The starting design is a nanobody (VHH) modelled against a dinitrogenase iron-molybdenum cofactor biosynthesis domain-containing protein from unclassified Syntrophaceae. All structures and outcomes here are computational predictions, untested by experiment.

Target sequence: MRRIAVCQLAGRIAPLYDTTPEFVVFSIDDKGRVLERWTLNVGSMTSAEQTAMLGQLGVELVICGGAKQECQCHLREHNIRFIDNVIGNVEDAVARCLEGNLRSGEVIN

Starting design: QVQLQESGGGLVQPGGSLRLSCAASGSISRFLFMGWYRQPPGKQREWVATILRNGVIFYADSVKGRFAISRDNAKNTVYLQMNDLKPEDTAVYYCNAIKGSKQSWGQGTQVTVSS

Here is the predicted structure of the unmutated complex.
């Protein structure tokens, strides 16, 4: 089982990792099927705290609008990959990701 | 779905202590995430402390050194020991737990720190 986290603001992908109010966490099986979906409230956490928590939760990939260099370094220290500059709907981004079709900078209609 | 019930809130003077309890309706040993959030008057809910299934503990900077989270799997209860309480700790405290895809919140317990 693999875990993916998506930064969320008001139902859409959040523009900034370091200020995102929440993550939507997806647990994925070996066939790319979503087994679990839940929301982690992180709005009052520092970026170091939220990254360490994602690492301990076994998150291996973050999808977000953007991240400061410091946040990107924290993600790398915890072996968490990052797809940035994504705009659009959380569920659609995850669906594209699971199909292997999501890249940094993608605008999802 | 697991039900959560907080208790132990109340009125306390600055510098005082309270112990909050969060009793679960089922076994907590398999919970991925158990934690405490609080909502100060007129503000948004903020994170306080977390204990993960693997035993790793996290605290918000504002409570580090004053608050201690713990759990008792035999009693299916998570605790928040709050020491050296300050007026800014005044809030409704909520217990939160995650098991699989199911997320549960308690009803909240009021903590008021006032002289």
């Amino acid at each position: 089982m693999r875990r993916i986290a998506v930064c969320q603001l008001a139902g859409r992908i959040a523009p900034l990792y370091d200020t995102t109010p929440e993550f939507v966490v997806f647990s994925i099986d070996d066939k790319g099927r979503v087994l679990e979906r839940w929301t982690l409230n992180v709005g009052s956490m520092t970026s170091a705290e939220q990254t360490a928590m994602l690492g301990q939760l076994g998150v291996e990939l973050v999808i977000c609008g953007g991240a400061k260099q410091e946040c990107q370094c924290h993600l790398r220290e915890h072996n968490i990959r990052f797809i940035d500059n994504v705009i659009g709907n959380v569920e659609d981004a995850v669906a594209r990701c699971l199909e292997g079709n999501l890249r940094s900078g993608e605008v999802i209609n | 779905q697991v039900q959560l019930q907080e208790s132990g809130g109340g009125l306390v003077q600055p510098g005082g202590s309270l112990r909050l309890s969060c009793a679960a309706s089922g076994s907590i040993s398999r919970f991925l995430f158990m934690g405490w959030y609080r909502q100060p008057p007129g503000k948004q809910r903020e994170w306080v402390a977390t204990i993960l299934r693997n035993g790793v503990i996290f605290y918000a900077d504002s409570v580090k050194g004053r608050f201690a989270i713990s759990r008792d799997n035999a009693k299916n209860t998570v605790y928040l020991q709050m020491n050296d309480l300050k007026p800014e700790d005044t809030a409704v405290y909520y217990c939160n737990a995650i098991k699989g895809s199911k997320q549960s919140w308690g009803q909240g317990t009021q903590v008021t720190v006032s002289s």

Residues are numbered sequentially along each chain, not by an antibody scheme. The binder's CDR2 (T50, L52, N54, V56, F58) lies along a target helix bearing A52, M53, Q56 and L57. In CDR1, L32 rests on target R3, W38 and L57, and F33 on target L40 and M53. CDR3 meets the target strand around W38 through I98 and S101. Framework residues Y37 and W47 hydrogen-bond to target N41 and S44, respectively.

In step 1, F58L makes the starting design a stronger predicted binder. The phenylalanine lies against target A52, M53 and Q56. Leucine keeps M53 and Q56, while binder N54 loses its hydrogen bond to target Q56. These losses do not explain the gain, though a smaller hydrophobic side chain may fit the helix more easily. The variant becomes the parent, the best design so far, on which the next substitutions are made.

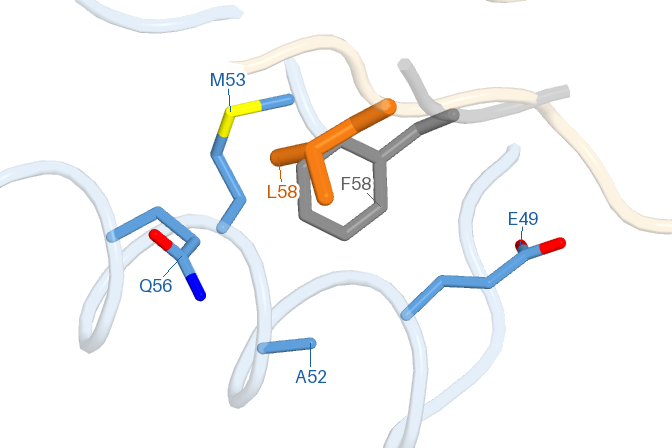
F58L beside target E49, A52, M53 and Q56, with the old side chain gray, the new one orange and target residues blue. In every panel, a dashed line is a polar contact in that particular model; the text counts only contacts that most of the models share.

In step 2, L32H+K102A is expected to raise affinity. H32 gives up the leucine's contacts with target R3 and L57, but stays on W38 and hydrogen-bonds to E36. Histidine plausibly suits a site where an aromatic ring adjoins an acid. Binder R53 also ceases to lie near the like-charged target R3. CDR3 position 102 makes no lasting contact as lysine or alanine, but the credit cannot be divided between the substitutions. Both are carried forward.

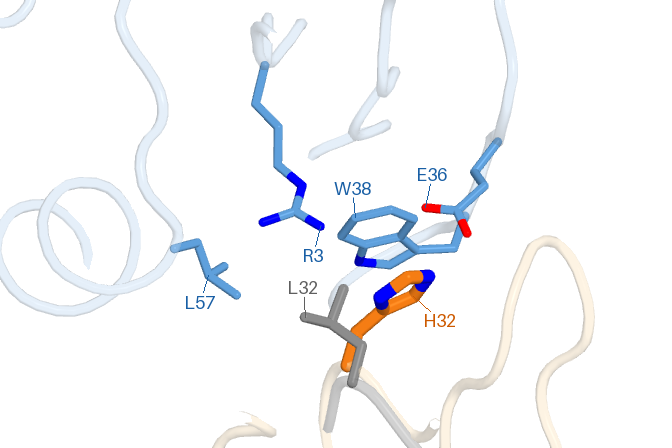
L32H with target R3, E36, W38 and L57.

In step 3, I98Q would seem to leave predicted affinity much lower. The parent's I98 packs against target W38, whereas the variant has no reliable placement on the target. In this parent, a polar amide apparently cannot replace that hydrophobic contact. The substitution is dropped.

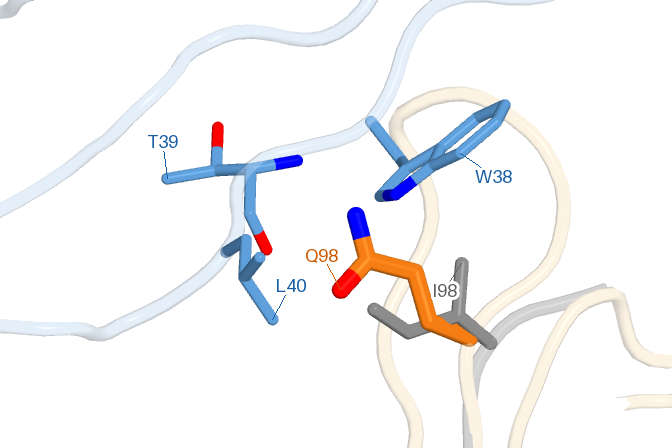
I98Q overlaid on the parent's pose, with target W38, T39 and L40.

In step 4, L58V+Q103N is expected to weaken binding greatly. Binder L58 touches target M53 and Q56, and Q103 in CDR3 hydrogen-bonds to the backbone of target T39. Both replacements are shorter and may fall short of those partners. The variant's pose is uncertain, neither substitution can be singled out, and the parent stays.

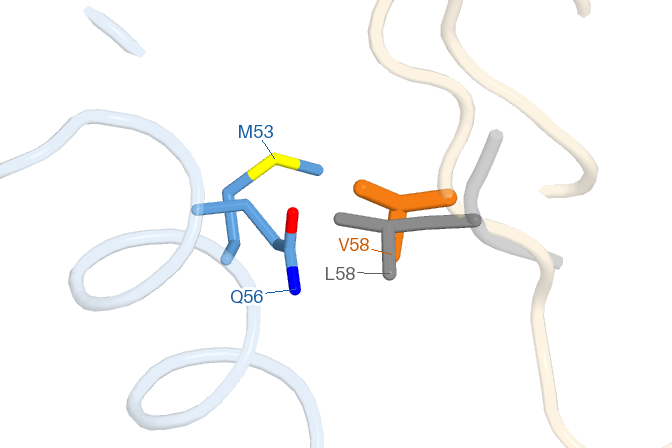
L58V with target M53 and Q56.

In step 5, H32V+L52H+Q103R gives a far weaker predicted binder than the parent. Valine cannot make the hydrogen bond from H32 to target E36, histidine puts a polar ring where L52 meets target Q56 and L57, and arginine alters the side chain bonded to target T39. Any of these could account for the lack of a dependable pose, and none is kept.

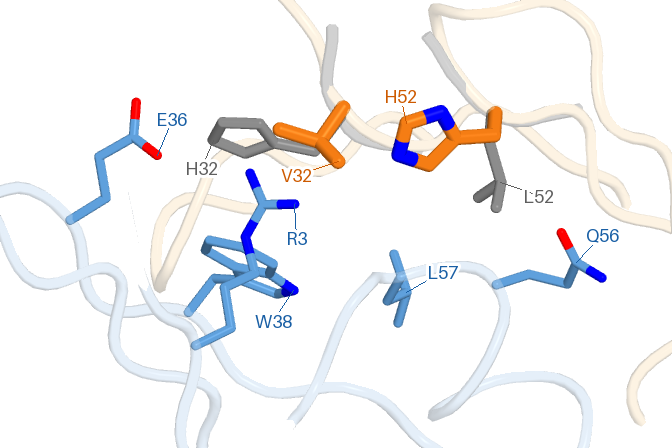
H32V and L52H overlaid on the parent's pose, with target R3, E36, W38, Q56 and L57.

In step 6, H32L+T50F is expected to lower affinity sharply. Restoring leucine removes the hydrogen bond to target E36, and phenylalanine adds bulk where the small T50 touches target M53. The complex is no longer placed with confidence. Since earlier designs accommodate L32, crowding at position 50 is a plausible cause, though it is not tested alone. The parent is retained.

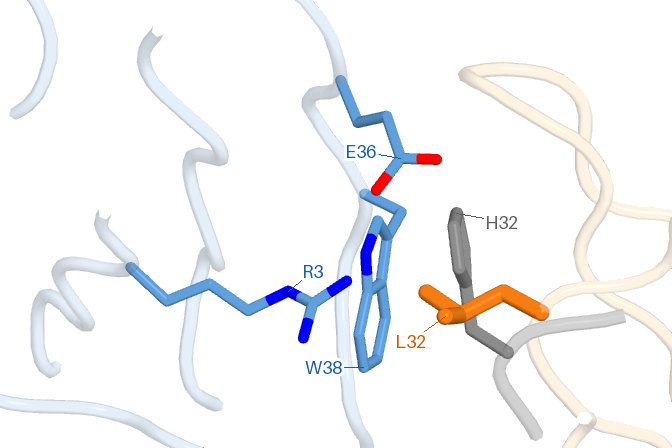
H32L with target R3, E36 and W38.

In step 7, V56A+G100Y appears to leave predicted affinity far lower. Alanine trims the CDR2 side chain resting on target Q56, while tyrosine adds a large ring where G100 in CDR3 only grazes target E36 and W38. No reliable pose emerges, and the pair is set aside.

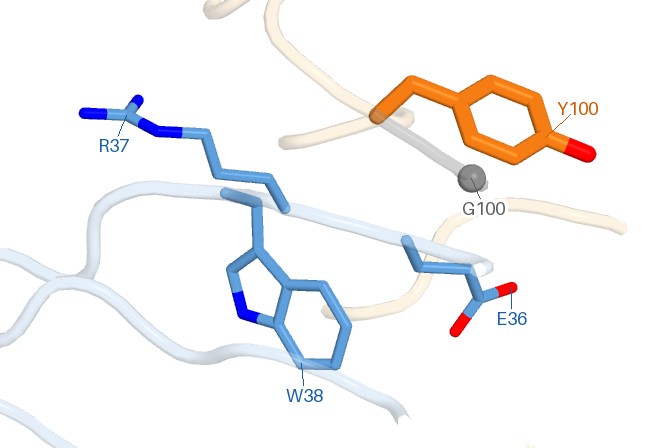
G100Y with target E36, R37 and W38.

In step 8, G100Y alone is expected to weaken binding greatly. The slight contact of glycine with the target strand again gives way to an uncertain pose, so tyrosine is sufficient for a loss like that of step 7. This parent may lack room for the ring, or may need glycine's backbone flexibility. G100 stays.

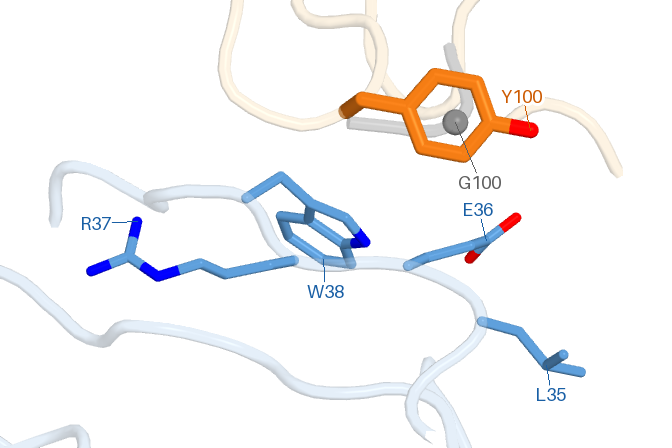
G100Y with target L35, E36, R37 and W38.

In step 9, V56A+I98Q+G100Y yields a much weaker predicted binder. It alters both I98 and G100 beside target W38, each a damaging change by itself in this parent. Shortening the contact with target Q56 does not restore a credible pose, and the variant is discarded.

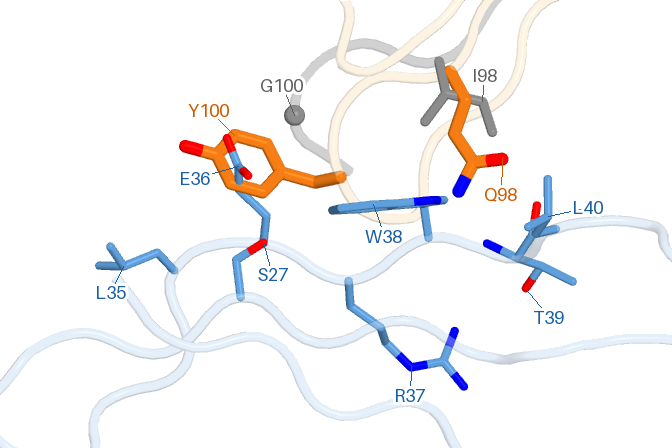
G100Y and I98Q overlaid on the parent's pose, with the target strand from L35 to L40.

In step 10, I98Q+G100Y is expected to lower affinity substantially. With V56 left in place, the binder still finds no trustworthy position, so the two CDR3 substitutions do not appear to compensate for each other at target W38. The parent is unchanged.

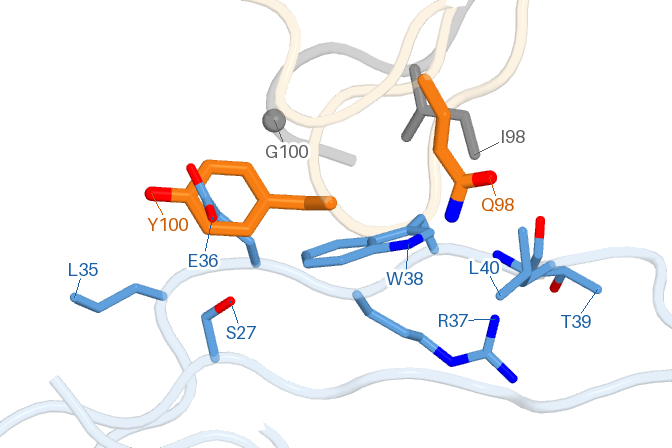
G100Y and I98Q on the parent's pose, near target S27 and L35 to L40.

In step 11, V56A+I98Q would seem to leave predicted affinity far lower. Hydrophobic surface is removed opposite target Q56 and W38, and the pose is unresolved. I98Q suffices to explain this, so little is learned about A56. Neither is kept.

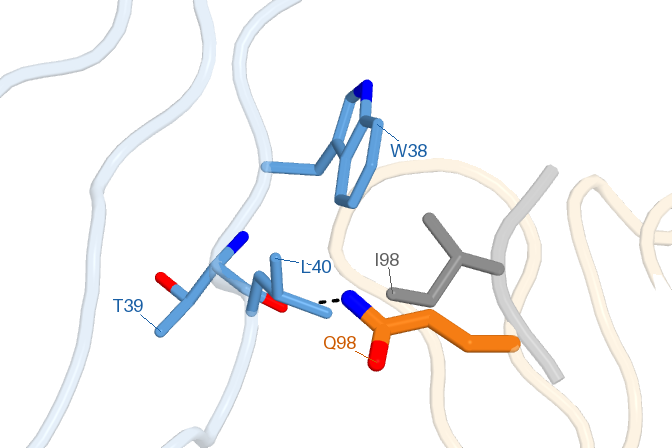
I98Q with target W38, T39 and L40.

In step 12, V56L+G100D is expected to weaken binding severely. Leucine enlarges the side chain against target Q56, and aspartate brings a negative charge near target E36. Repulsion or the loss of glycine could contribute, but without a reliable pose the cause remains open. The parent stands.

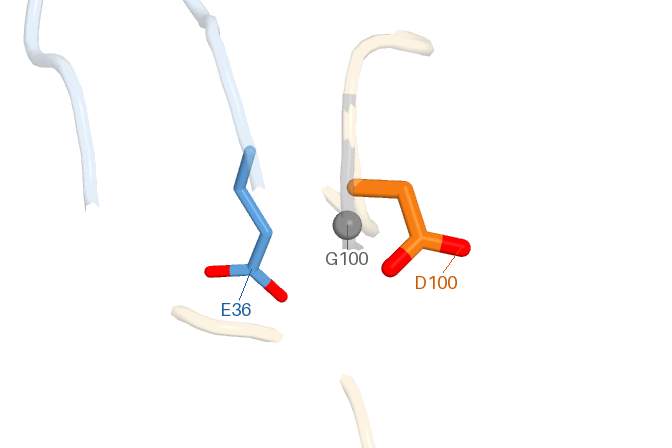
G100D with target E36.

In step 13, V56A+K99L+G100Y produces a far weaker predicted binder. K99 in CDR3 has no persistent contact with the target, and making it hydrophobic does not rescue the pair from step 7. The placement remains doubtful, and the variant is dropped.

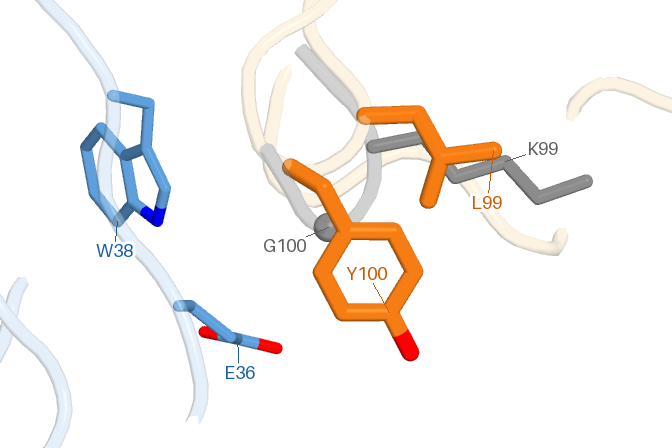
G100Y and K99L with target E36 and W38.

In step 14, F33A+V56A+G100Y is expected to raise affinity greatly. The contacts of F33 with target L40 and M53 disappear, and alanine makes no lasting ones in their place. A56 still touches target Q56, and Y100 only brushes target R37 and W38. The new contacts lie elsewhere: binder L52 reaches target M53, R53 forms a salt bridge with target E36, and N54 hydrogen-bonds to the backbone of target Q56. Binder Y37 no longer packs on target N41.

This variant differs from that of step 7 only by F33A, so that substitution accounts for the reversal. Removing the ring probably lets the binder settle into a shifted position that tolerates tyrosine. Whether A56 and Y100 themselves help is unknown. All three are carried forward.

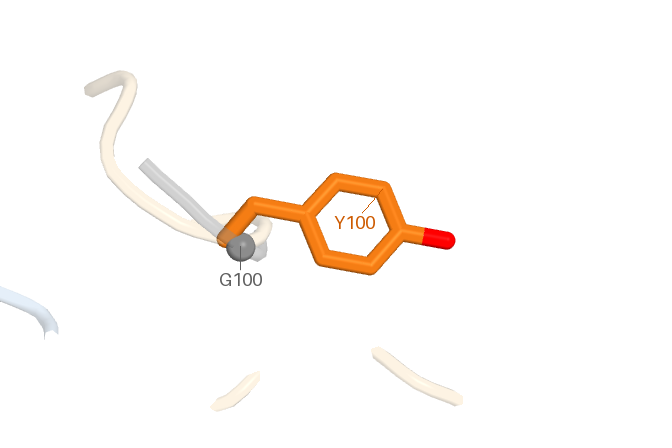
G100Y with the previous binder overlaid on the new pose, where no target residue is near enough to be drawn.

In step 15, H32L+L52H appears to leave predicted affinity much lower than the new parent's. H32 packs on target E36 and W38, and L52 now spans target M53, Q56 and L57. The variant cannot be placed reliably. As in step 5, a polar ring on this largely hydrophobic patch is a likely liability, but both steps also replace H32. The pair is rejected.

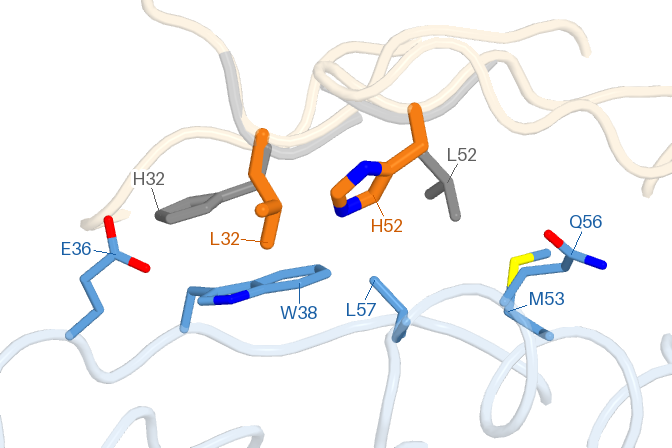
L52H and H32L overlaid on the parent's pose, with target E36, W38, M53, Q56 and L57.

In step 16, I57T+I98Q is expected to improve binding. CDR2 position 57 stays out of steady contact. I98 packs on target W38 and L40, whereas Q98 packs on W38 and T39 and hydrogen-bonds to the T39 backbone. Binder Y100 gains a backbone-to-backbone hydrogen bond with target T39, H32 regains its bond to target E36, and Q103 loses its bond to target T39. The contrast with step 3 suggests that the shifted pose gives the amide a partner, although I57T may also contribute. Both are kept.

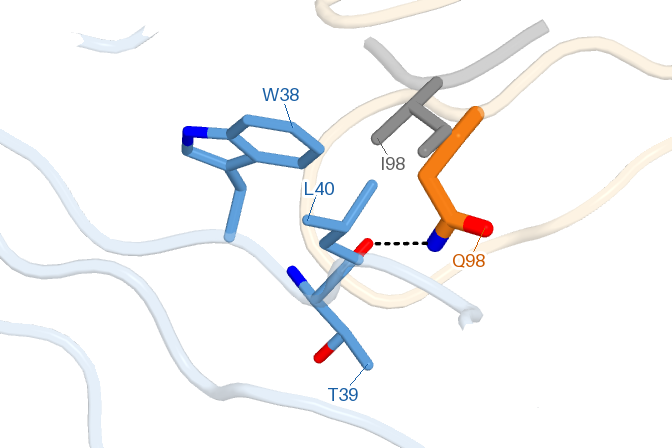
I98Q with target W38, T39 and L40.

The best design overall is that of step 16, L32H+F33A+V56A+I57T+F58L+I98Q+G100Y+K102A relative to the start. Its interface is modelled with confidence, and its predicted binding is far stronger than the starting design's.

Final design: QVQLQESGGGLVQPGGSLRLSCAASGSISRFHAMGWYRQPPGKQREWVATILRNGATLYADSVKGRFAISRDNAKNTVYLQMNDLKPEDTAVYYCNAQKYSAQSWGQGTQVTVSS

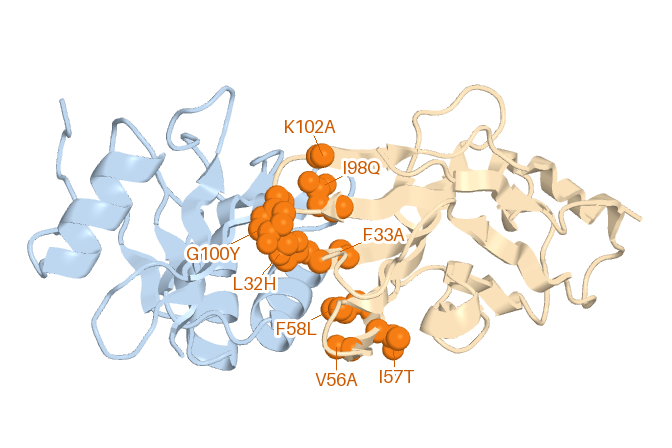
The final complex, with the target pale blue, the binder pale orange and the substituted side chains as orange spheres.

Against this target, the predictions favor modestly sized hydrophobic side chains on the helix carrying M53, Q56 and L57. The binder supplies L52 and L58, supported by T50 and A56, while framework W47 covers target M45, E49 and M53. On the target strand, they favor packing around W38 combined with polar partners: binder H32 and R53 for target E36, and the Q98 side chain and Y100 backbone for the backbone of target T39.

They also favor a small residue at binder position 33, where alanine ends up against target W38. Q98 and Y100 are best avoided while F33 remains, since they are tolerated only in designs with A33. Histidine at 52, phenylalanine at 50, valine at 58 and aspartate at 100 are also disfavored, though less certainly, because each appears only alongside other substitutions.